Side-chain swaps in a nanobody against a Pseudomonas DUF3077 protein

The target is a DUF3077 domain-containing protein from Pseudomonas: MATTSQANALSDARVEISRIADSLSEQILDQQIAYAAGYIRCAQDHMLITVDHWKALTDEIEAENHSWRSRHAGQPK

The starting binder is a nanobody (VHH) of 123 residues: DVQLVESGGGLVQPGGSLRLSCAASGFTFSDSIMGWFRQAPGKEREFIGAISSSGGITFYAISEKGRFTISRDNSKNTLYLQMNSLRPEDTAVYYCAKLRSSGGNIEESVDYWGQGTLVTVSS

The predicted pose of the binder on its target:
Amino acid sequence: MATTSQANALSDARVEISRIADSLSEQILDQQIAYAAGYIRCAQDHMLITVDHWKALTDEIEAENHSWRSRHAGQPK
Amino acid sequence: DVQLVESGGGLVQPGGSLRLSCAASGFTFSDSIMGWFRQAPGKEREFIGAISSSGGITFYAISEKGRFTISRDNSKNTLYLQMNSLRPEDTAVYYCAKLRSSGGNIEESVDYWGQGTLVTVSS
Repeated sequence: MATTSQANALSDARVEISRIADSLSEQILDQQIAYAAGYIRCAQDHMLITVDHWKALTDEIEAENHSWRSRHAGQPK
Repeated sequence: DVQLVESGGGLVQPGGSLRLSCAASGFTFSDSIMGWFRQAPGKEREFIGAISSSGGITFYAISEKGRFTISRDNSKNTLYLQMNSLRPEDTAVYYCAKLRSSGGNIEESVDYWGQGTLVTVSS
């Protein structure tokens, strides 16, 4: 039961993170990152994730942000 | 060369407050997850908390929740630790840390350590 709740929190957090890549603009990118961060904060406040989970999820967000900005560098106005 | 220089430590009375600063150079500060650790005399270094590159994602050790606040100013390449309601047990050398992007144990993720700043909480 507790392990199932942690697995669900990690899975749900990763779904939100996966949506970052599909952002249509920098504004949407920032909004989706904030939404994923809010989910992570809620999960940690309810003791559903550890610091190591937090680090892994945060690394994933940082990687998605970096990748998105690299793909969109120098976009026409 | 990566440098992390903590400041703001000193002597403070129980119940007091301090704000520590960590000036960063030699890397892209705004791309890095940063953390705070401390080491009390005769004890192992302990994790206090960490903050994402943008500052929007934070984690605190349970024992420190509500008393300590981590923040950053990416325009000044500076990490902060606001400590309130200080107690003698908070006496330690406080270290800022740059965390690498790879996963794993939080302490094993430390890429570079700062020099440390001493905080003494005493009457």

The site on the target is mostly helical. It offers nonpolar surface at Ala37, Ile40, Val51, Trp54 and Ile61, along with the charged side chains of Asp52, Lys55, Asp59 and Glu62. The nanobody meets it with its three binding loops, CDR1, CDR2 and CDR3, and a little of its framework. Numbering runs sequentially along each chain and follows no antibody scheme.

Nothing here is measured: every structure and outcome comes from computational prediction. At each step a script makes one swap in the running best, which is initially the starting nanobody.

The first step changes aspartate 31 to leucine in the binder's CDR1, where the aspartate has no steady contact with the target. The predicted effect on binding is neutral, and the running best stands. Leucine finds no lasting partner either, so the extra nonpolar surface seems to go unused.

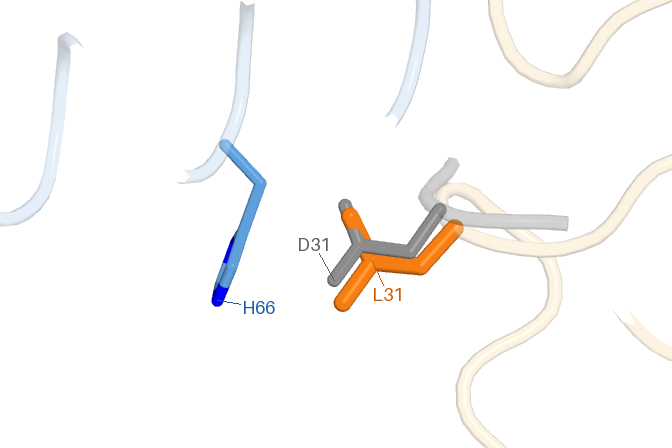
Aspartate 31 to leucine near target His66, with the old side chain in gray, the new one in orange and the target in blue. The close-ups each come from a single predicted structure, whose polar contacts are dashed; the text follows the consensus of the predictions, so the two can differ.

Next comes serine 53 to lysine in CDR2. The serine hydrogen bonds to target Glu62 through both backbone and side chain. In modelled binding, the variant is inferior to the running best and is dropped. Lysine only grazes target Asp59 and Glu62. Binder Ser54 takes over the bonds to Glu62 and binder Ser109 gains one to target Lys55, but other contacts go, including the salt bridge from binder Lys65 to target Asp45. The long side chain probably shifts the fit, and its charge finds no salt bridge despite the nearby acids.

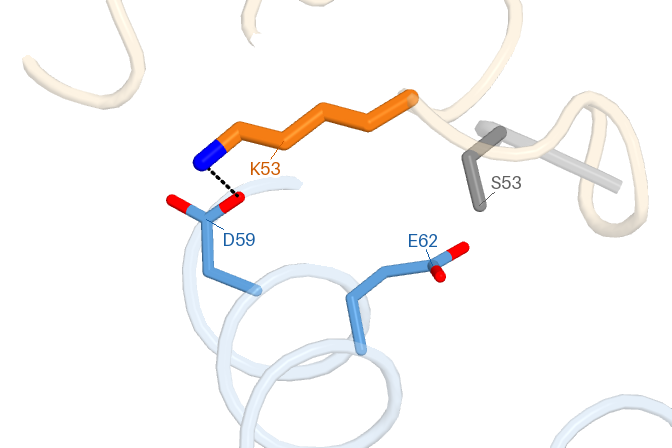
Serine 53 to lysine, with target Asp59 and Glu62.

In CDR3, serine 109 to tryptophan replaces a residue that just brushes target Lys55. The computed consequence for complex formation is a loss, so serine stays. The variant cannot be placed reliably on the target; the large ring may crowd the interface, but that is a guess.

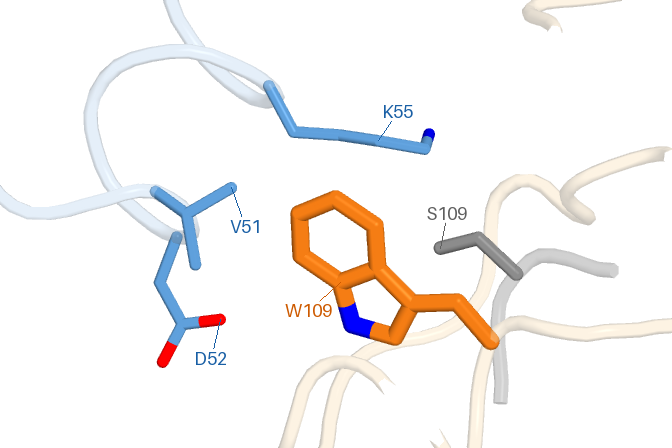
Serine 109 to tryptophan, with target Val51, Asp52 and Lys55.

Serine 52 to tryptophan makes the same swap in CDR2, where the serine lies lightly against target Trp54, Thr58 and Glu62. Judged against the running best, the effect is a reduction in predicted binding. No dependable arrangement of the complex emerges. A small residue with only light contacts may still occupy a space too tight for an indole ring.

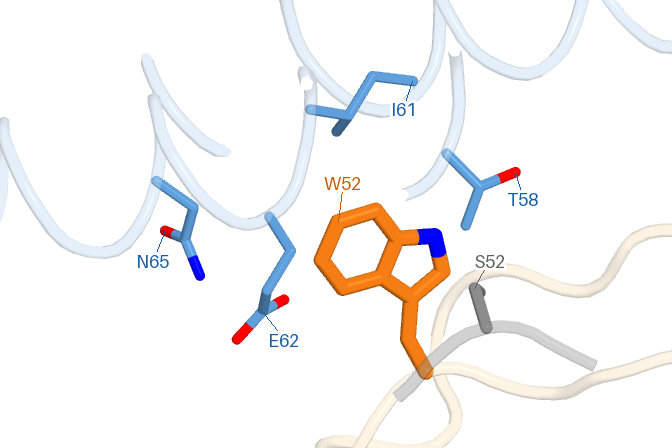
Serine 52 to tryptophan, with target Thr58, Ile61, Glu62 and Asn65.

The following step changes leucine 99 to tyrosine in CDR3. The leucine rests against target Lys55. The resulting binder is expected to be inferior to the running best, and leucine is retained. The new contacts are uncertain. Lysine has a hydrocarbon stem beneath its charged tip, and leucine plausibly fits against it better than a longer, more rigid aromatic side chain.

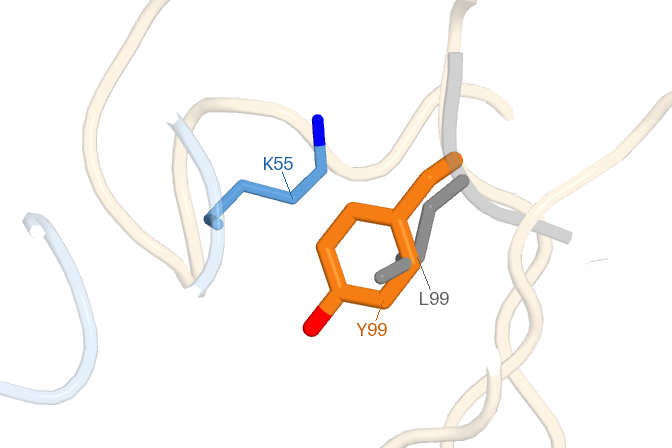
Leucine 99 to tyrosine, with target Lys55.

Serine 101 to tyrosine alters a CDR3 residue in faint contact with target Lys55 and Asp59. For complex formation the prediction is a loss, and the swap is discarded. The modelled complex is too uncertain to show why, although the ring could be hard to accommodate.

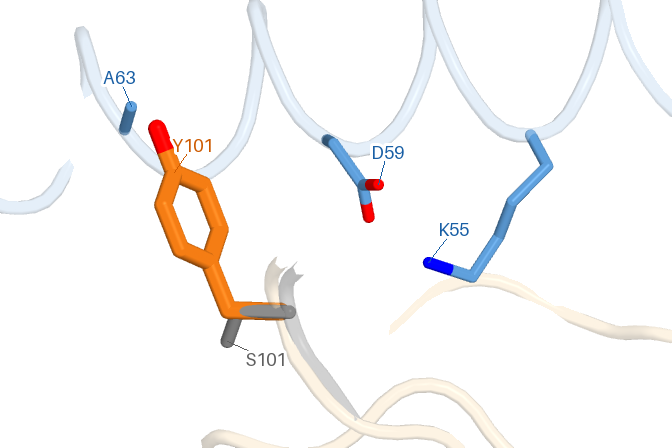
Serine 101 to tyrosine, with target Lys55, Asp59 and Ala63.

Back in CDR2, the swap is isoleucine 57 to leucine. The isoleucine sits against target Ala37, Trp54 and Ile61. The effect on predicted binding is an improvement, and this variant becomes the running best. Leucine keeps those partners and also reaches target Ile40. The two side chains are isomers, but leucine branches farther from the backbone, which probably lets it fill this nonpolar patch more completely.

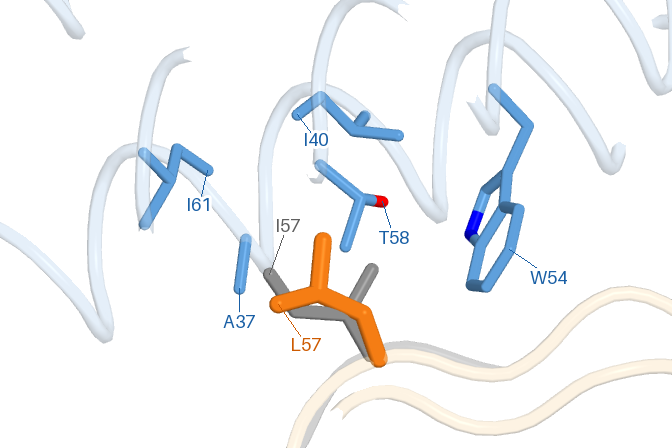
Isoleucine 57 to leucine, with target Ala37, Ile40, Trp54, Thr58 and Ile61.

With Leu57 in the binder, the next swap is serine 101 to lysine. The serine still skims target Lys55 and Asp59. Modelled binding is on par with the running best, so serine remains. Lysine brushes those residues and target Glu62 without forming a salt bridge. Its flexibility may explain why it is tolerated where tyrosine is not.

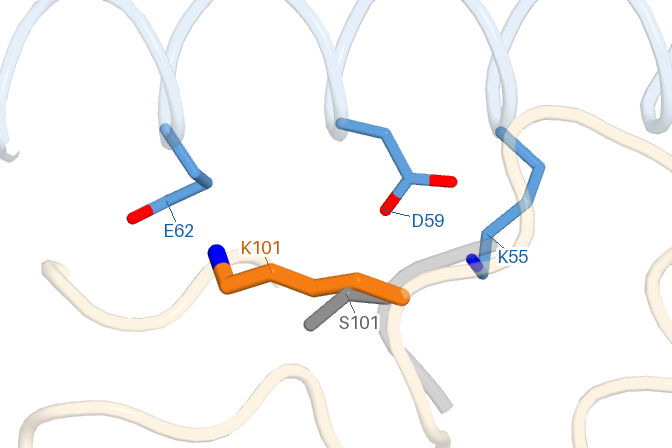
Serine 101 to lysine, with target Lys55, Asp59 and Glu62.

Next door is serine 102 to glutamine. This serine makes a backbone hydrogen bond to target Lys55 in the starting design, but in the running best it only grazes Lys55 and Asp59. The computed result is no real difference in complex formation, and the swap is not kept. With glutamine the backbone bond returns, a reminder that an added contact need not improve the whole design.

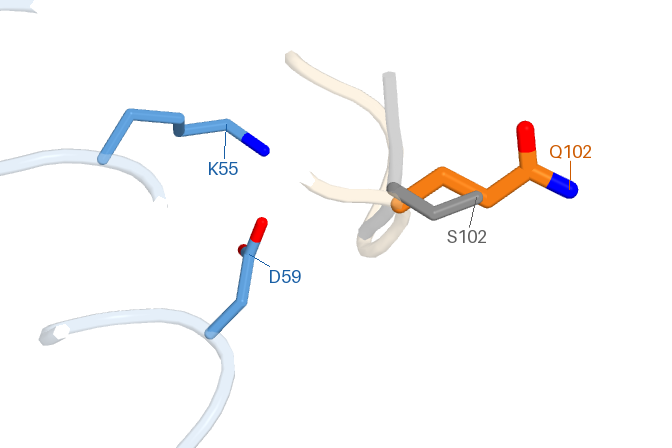
Serine 102 to glutamine, with target Lys55 and Asp59.

Leucine 57 to valine revisits the binder residue lying against target Ala37, Ile40, Trp54 and Ile61. Judged against the running best, predicted binding falls sharply. Valine no longer reaches Ile40, and binder Ile33 loses its contact with target Trp54. Valine branches next to the backbone like isoleucine and is one carbon smaller, so the three residues together suggest that reach matters here.

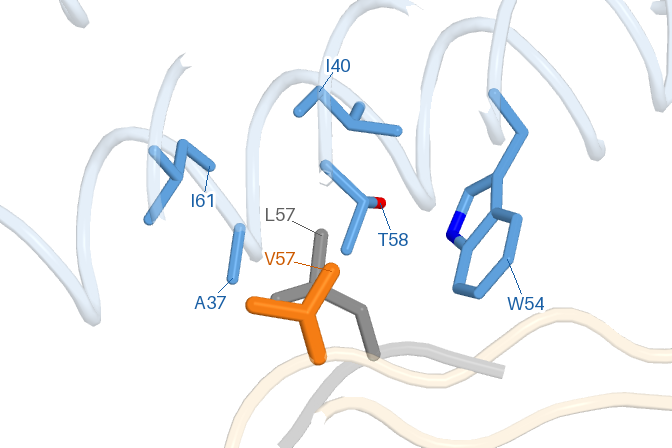
Leucine 57 to valine, with target Ala37, Ile40, Trp54, Thr58 and Ile61.

Leucine 57 to aspartate starts from the same leucine and the same nonpolar partners. This binder is expected to be far inferior to the running best, and Leu57 stays. Its position on the target is unresolved. Aspartate resembles leucine in outline, but burying a charge among hydrocarbon groups means giving up water with little in return, which is the likely cost.

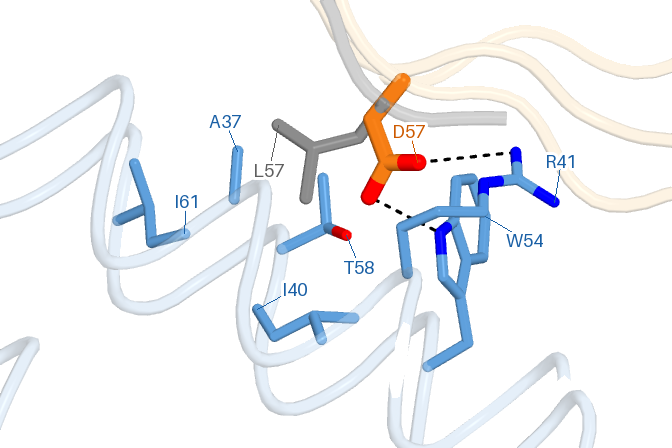
Leucine 57 to aspartate, with target Ala37, Ile40, Arg41, Trp54, Thr58 and Ile61.

The next step changes glutamate 107 to tyrosine in CDR3, where the glutamate has no consistent partner on the target. The predicted consequence for complex formation is a gain, and Tyr107 joins Leu57 in the running best. Tyrosine makes no steady contact either, so contacts do not explain the result. A change in the loop's preferred shape or the removal of a negative charge might contribute.

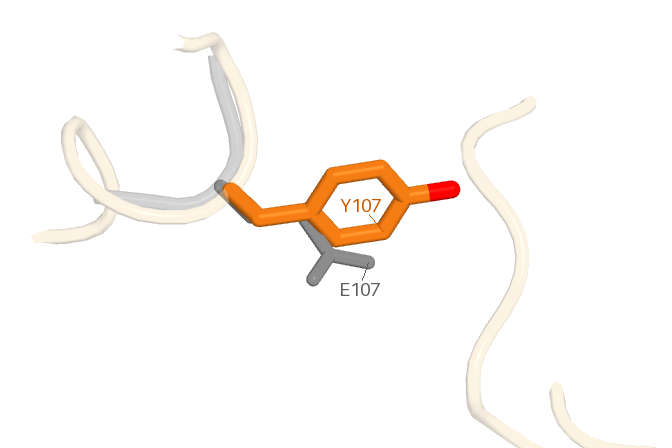
Glutamate 107 to tyrosine, with no target residue near enough to draw.

Serine 53 to leucine returns to the CDR2 serine whose backbone and hydroxyl bond to target Glu62. The effect on computed binding is a large reduction, and serine is kept. Leucine leans on Glu62 without either hydrogen bond. Binder Ile33 loses Glu62, and binder Leu57 trades target Ile61 for target Thr58. Together with the lysine result, this suggests a need for a small hydrogen bond donor.

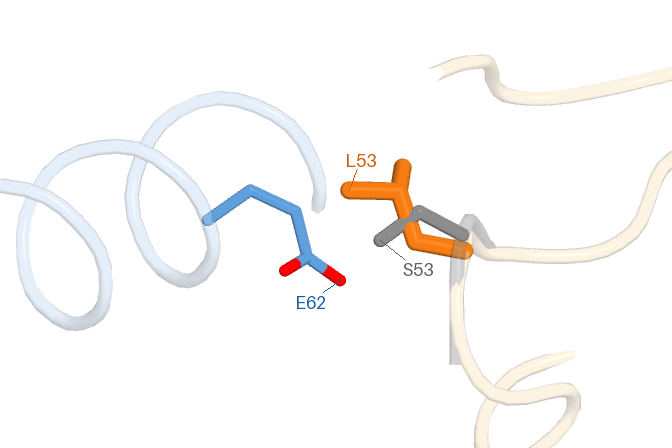
Serine 53 to leucine, with target Glu62.

In CDR1, isoleucine 33 to histidine replaces a side chain nestled among target Trp54, Lys55, Thr58 and Glu62. The prediction puts this binder far below the running best. Histidine keeps Lys55 and Thr58 and adds a hydrogen bond to target Asp59, but it gives up Trp54 and Glu62, while binder Ser53 loses its backbone bond to Glu62. The new polar contact apparently cannot repay the lost packing and the disturbance nearby.

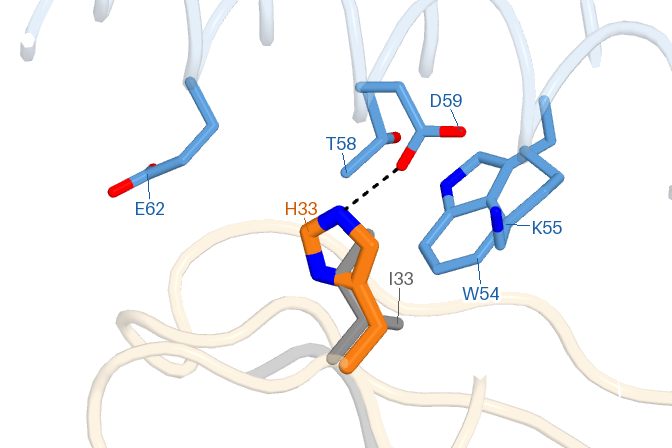
Isoleucine 33 to histidine, with target Trp54, Lys55, Thr58, Asp59 and Glu62.

Phenylalanine 59 to glutamine alters the CDR2 residue that covers target Gln44, Thr50, Val51 and Trp54. For complex formation, the modelled consequence is a heavy loss, and the swap is rejected. There is no trustworthy structure from which to read new contacts. A flexible, polar amide presumably cannot replace the ring's broad nonpolar face.

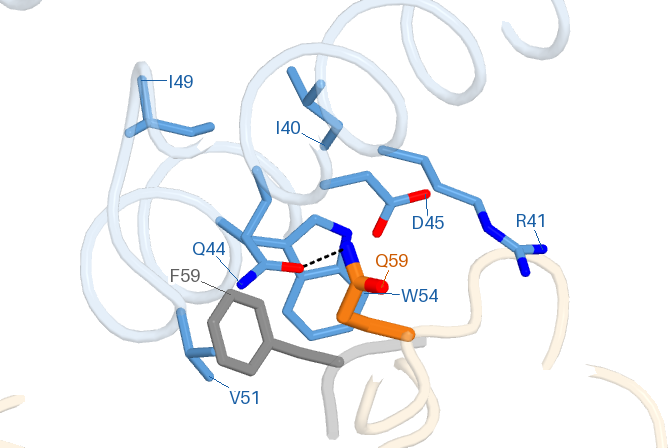
Phenylalanine 59 to glutamine, with target residues including Gln44, Val51 and Trp54.

Also in CDR2, alanine 50 to valine changes a methyl group that touches target Trp54. Against the running best, predicted binding is greatly reduced, so alanine stays. The variant has no reliable placement on the target. Alanine probably fills the available room already, leaving valine's extra methyl groups to collide with the tryptophan or the surrounding binder.

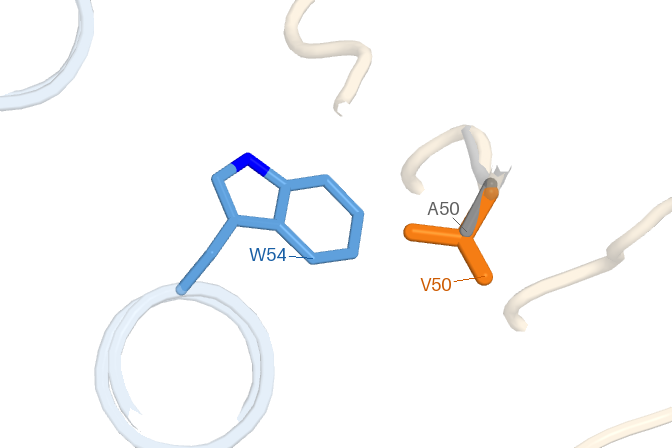
Alanine 50 to valine beside target Trp54, with the variant overlaid on the earlier design's pose.

Isoleucine 106 to valine is a swap in CDR3. The isoleucine lies against target Val51 and Lys55 and makes a backbone hydrogen bond to target Asp52. In expected binding, the variant is far inferior to the running best and is set aside. Valine keeps Val51 and the backbone bond but loses Lys55, and binder Ile33 loses target Glu62. A single carbon seems to supply the reach to Lys55, and may help seat the rest of the interface.

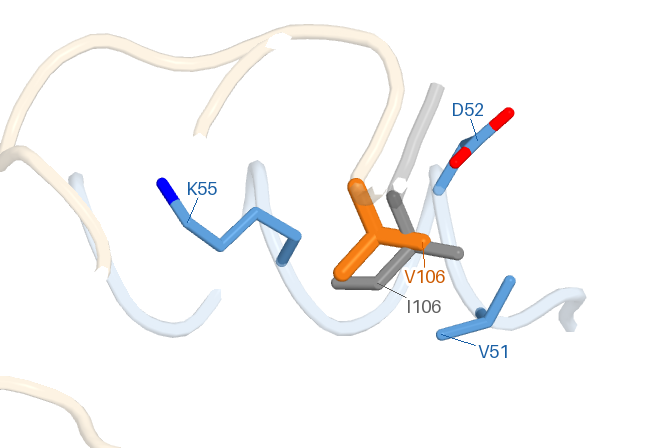
Isoleucine 106 to valine, with target Val51, Asp52 and Lys55.

Beside it, asparagine 105 to threonine changes a binder residue in glancing contact with target Asp52. The computed consequence for complex formation is a gain, and Thr105 is carried forward with Leu57 and Tyr107. Threonine touches Asp52 just as lightly, so the contacts offer no explanation. Its branched side chain may steady the loop next to binder Ile106.

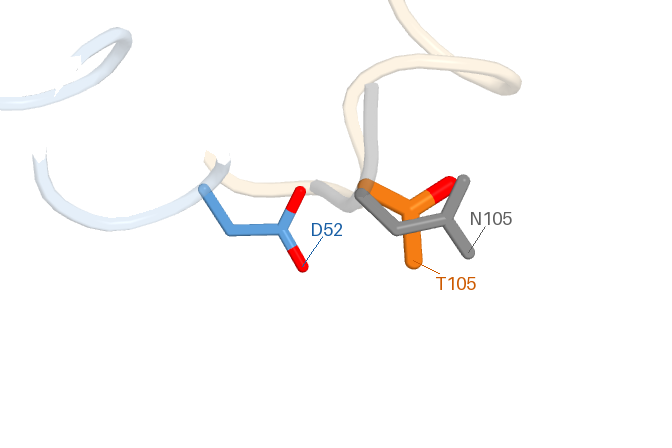
Asparagine 105 to threonine, with target Asp52.

Serine 101 to alanine removes the hydroxyl from the CDR3 residue that skims target Lys55 and Asp59. The effect on predicted binding is neutral, and the running best is unchanged. Alanine makes the same light contacts, which suggests that the hydroxyl contributes little.

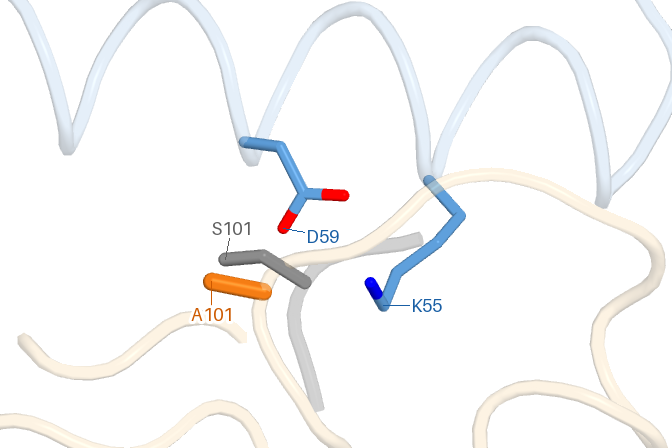
Serine 101 to alanine, with target Lys55 and Asp59.

The best design overall combines isoleucine 57 to leucine, glutamate 107 to tyrosine and asparagine 105 to threonine. It is predicted to bind far better than the starting nanobody, and its interface is modelled with confidence.

Its sequence is: DVQLVESGGGLVQPGGSLRLSCAASGFTFSDSIMGWFRQAPGKEREFIGAISSSGGLTFYAISEKGRFTISRDNSKNTLYLQMNSLRPEDTAVYYCAKLRSSGGTIYESVDYWGQGTLVTVSS

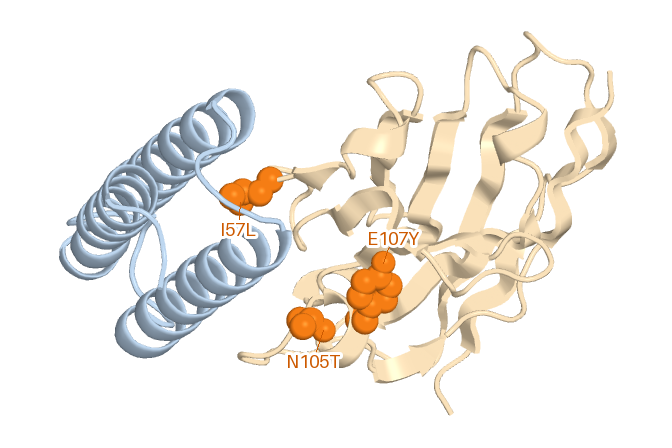
The whole final complex, with the target in pale blue, the binder in pale orange and the side chains that differ from the start as orange spheres.

Against this target, the predictions favor closely fitted nonpolar side chains around its Val51, Trp54 and Lys55. On the binder, that means leucine at 57 to reach target Ile40, phenylalanine at 59, a small alanine at 50, isoleucine at 33 and 106, and leucine at 99. Hydrogen bonds complete the modelled interface. Binder Ser53 pairs with target Glu62, and backbone bonds link binder Thr58 to target Gln44 and Trp54, binder Arg100 to target Lys55, and binder Ile106 to target Asp52.

At the binder's margins, the predictions favor threonine at 105 and tyrosine at 107, though neither adds a contact, and they are indifferent to leucine at 31, lysine or alanine at 101 and glutamine at 102. They argue against large aromatic rings at 52, 99, 101 and 109, longer side chains at 53, and polar or charged replacements at 33, 57 and 59. Even conservative changes in size call for care: valine appears too short at 57 and 106, and too large at 50.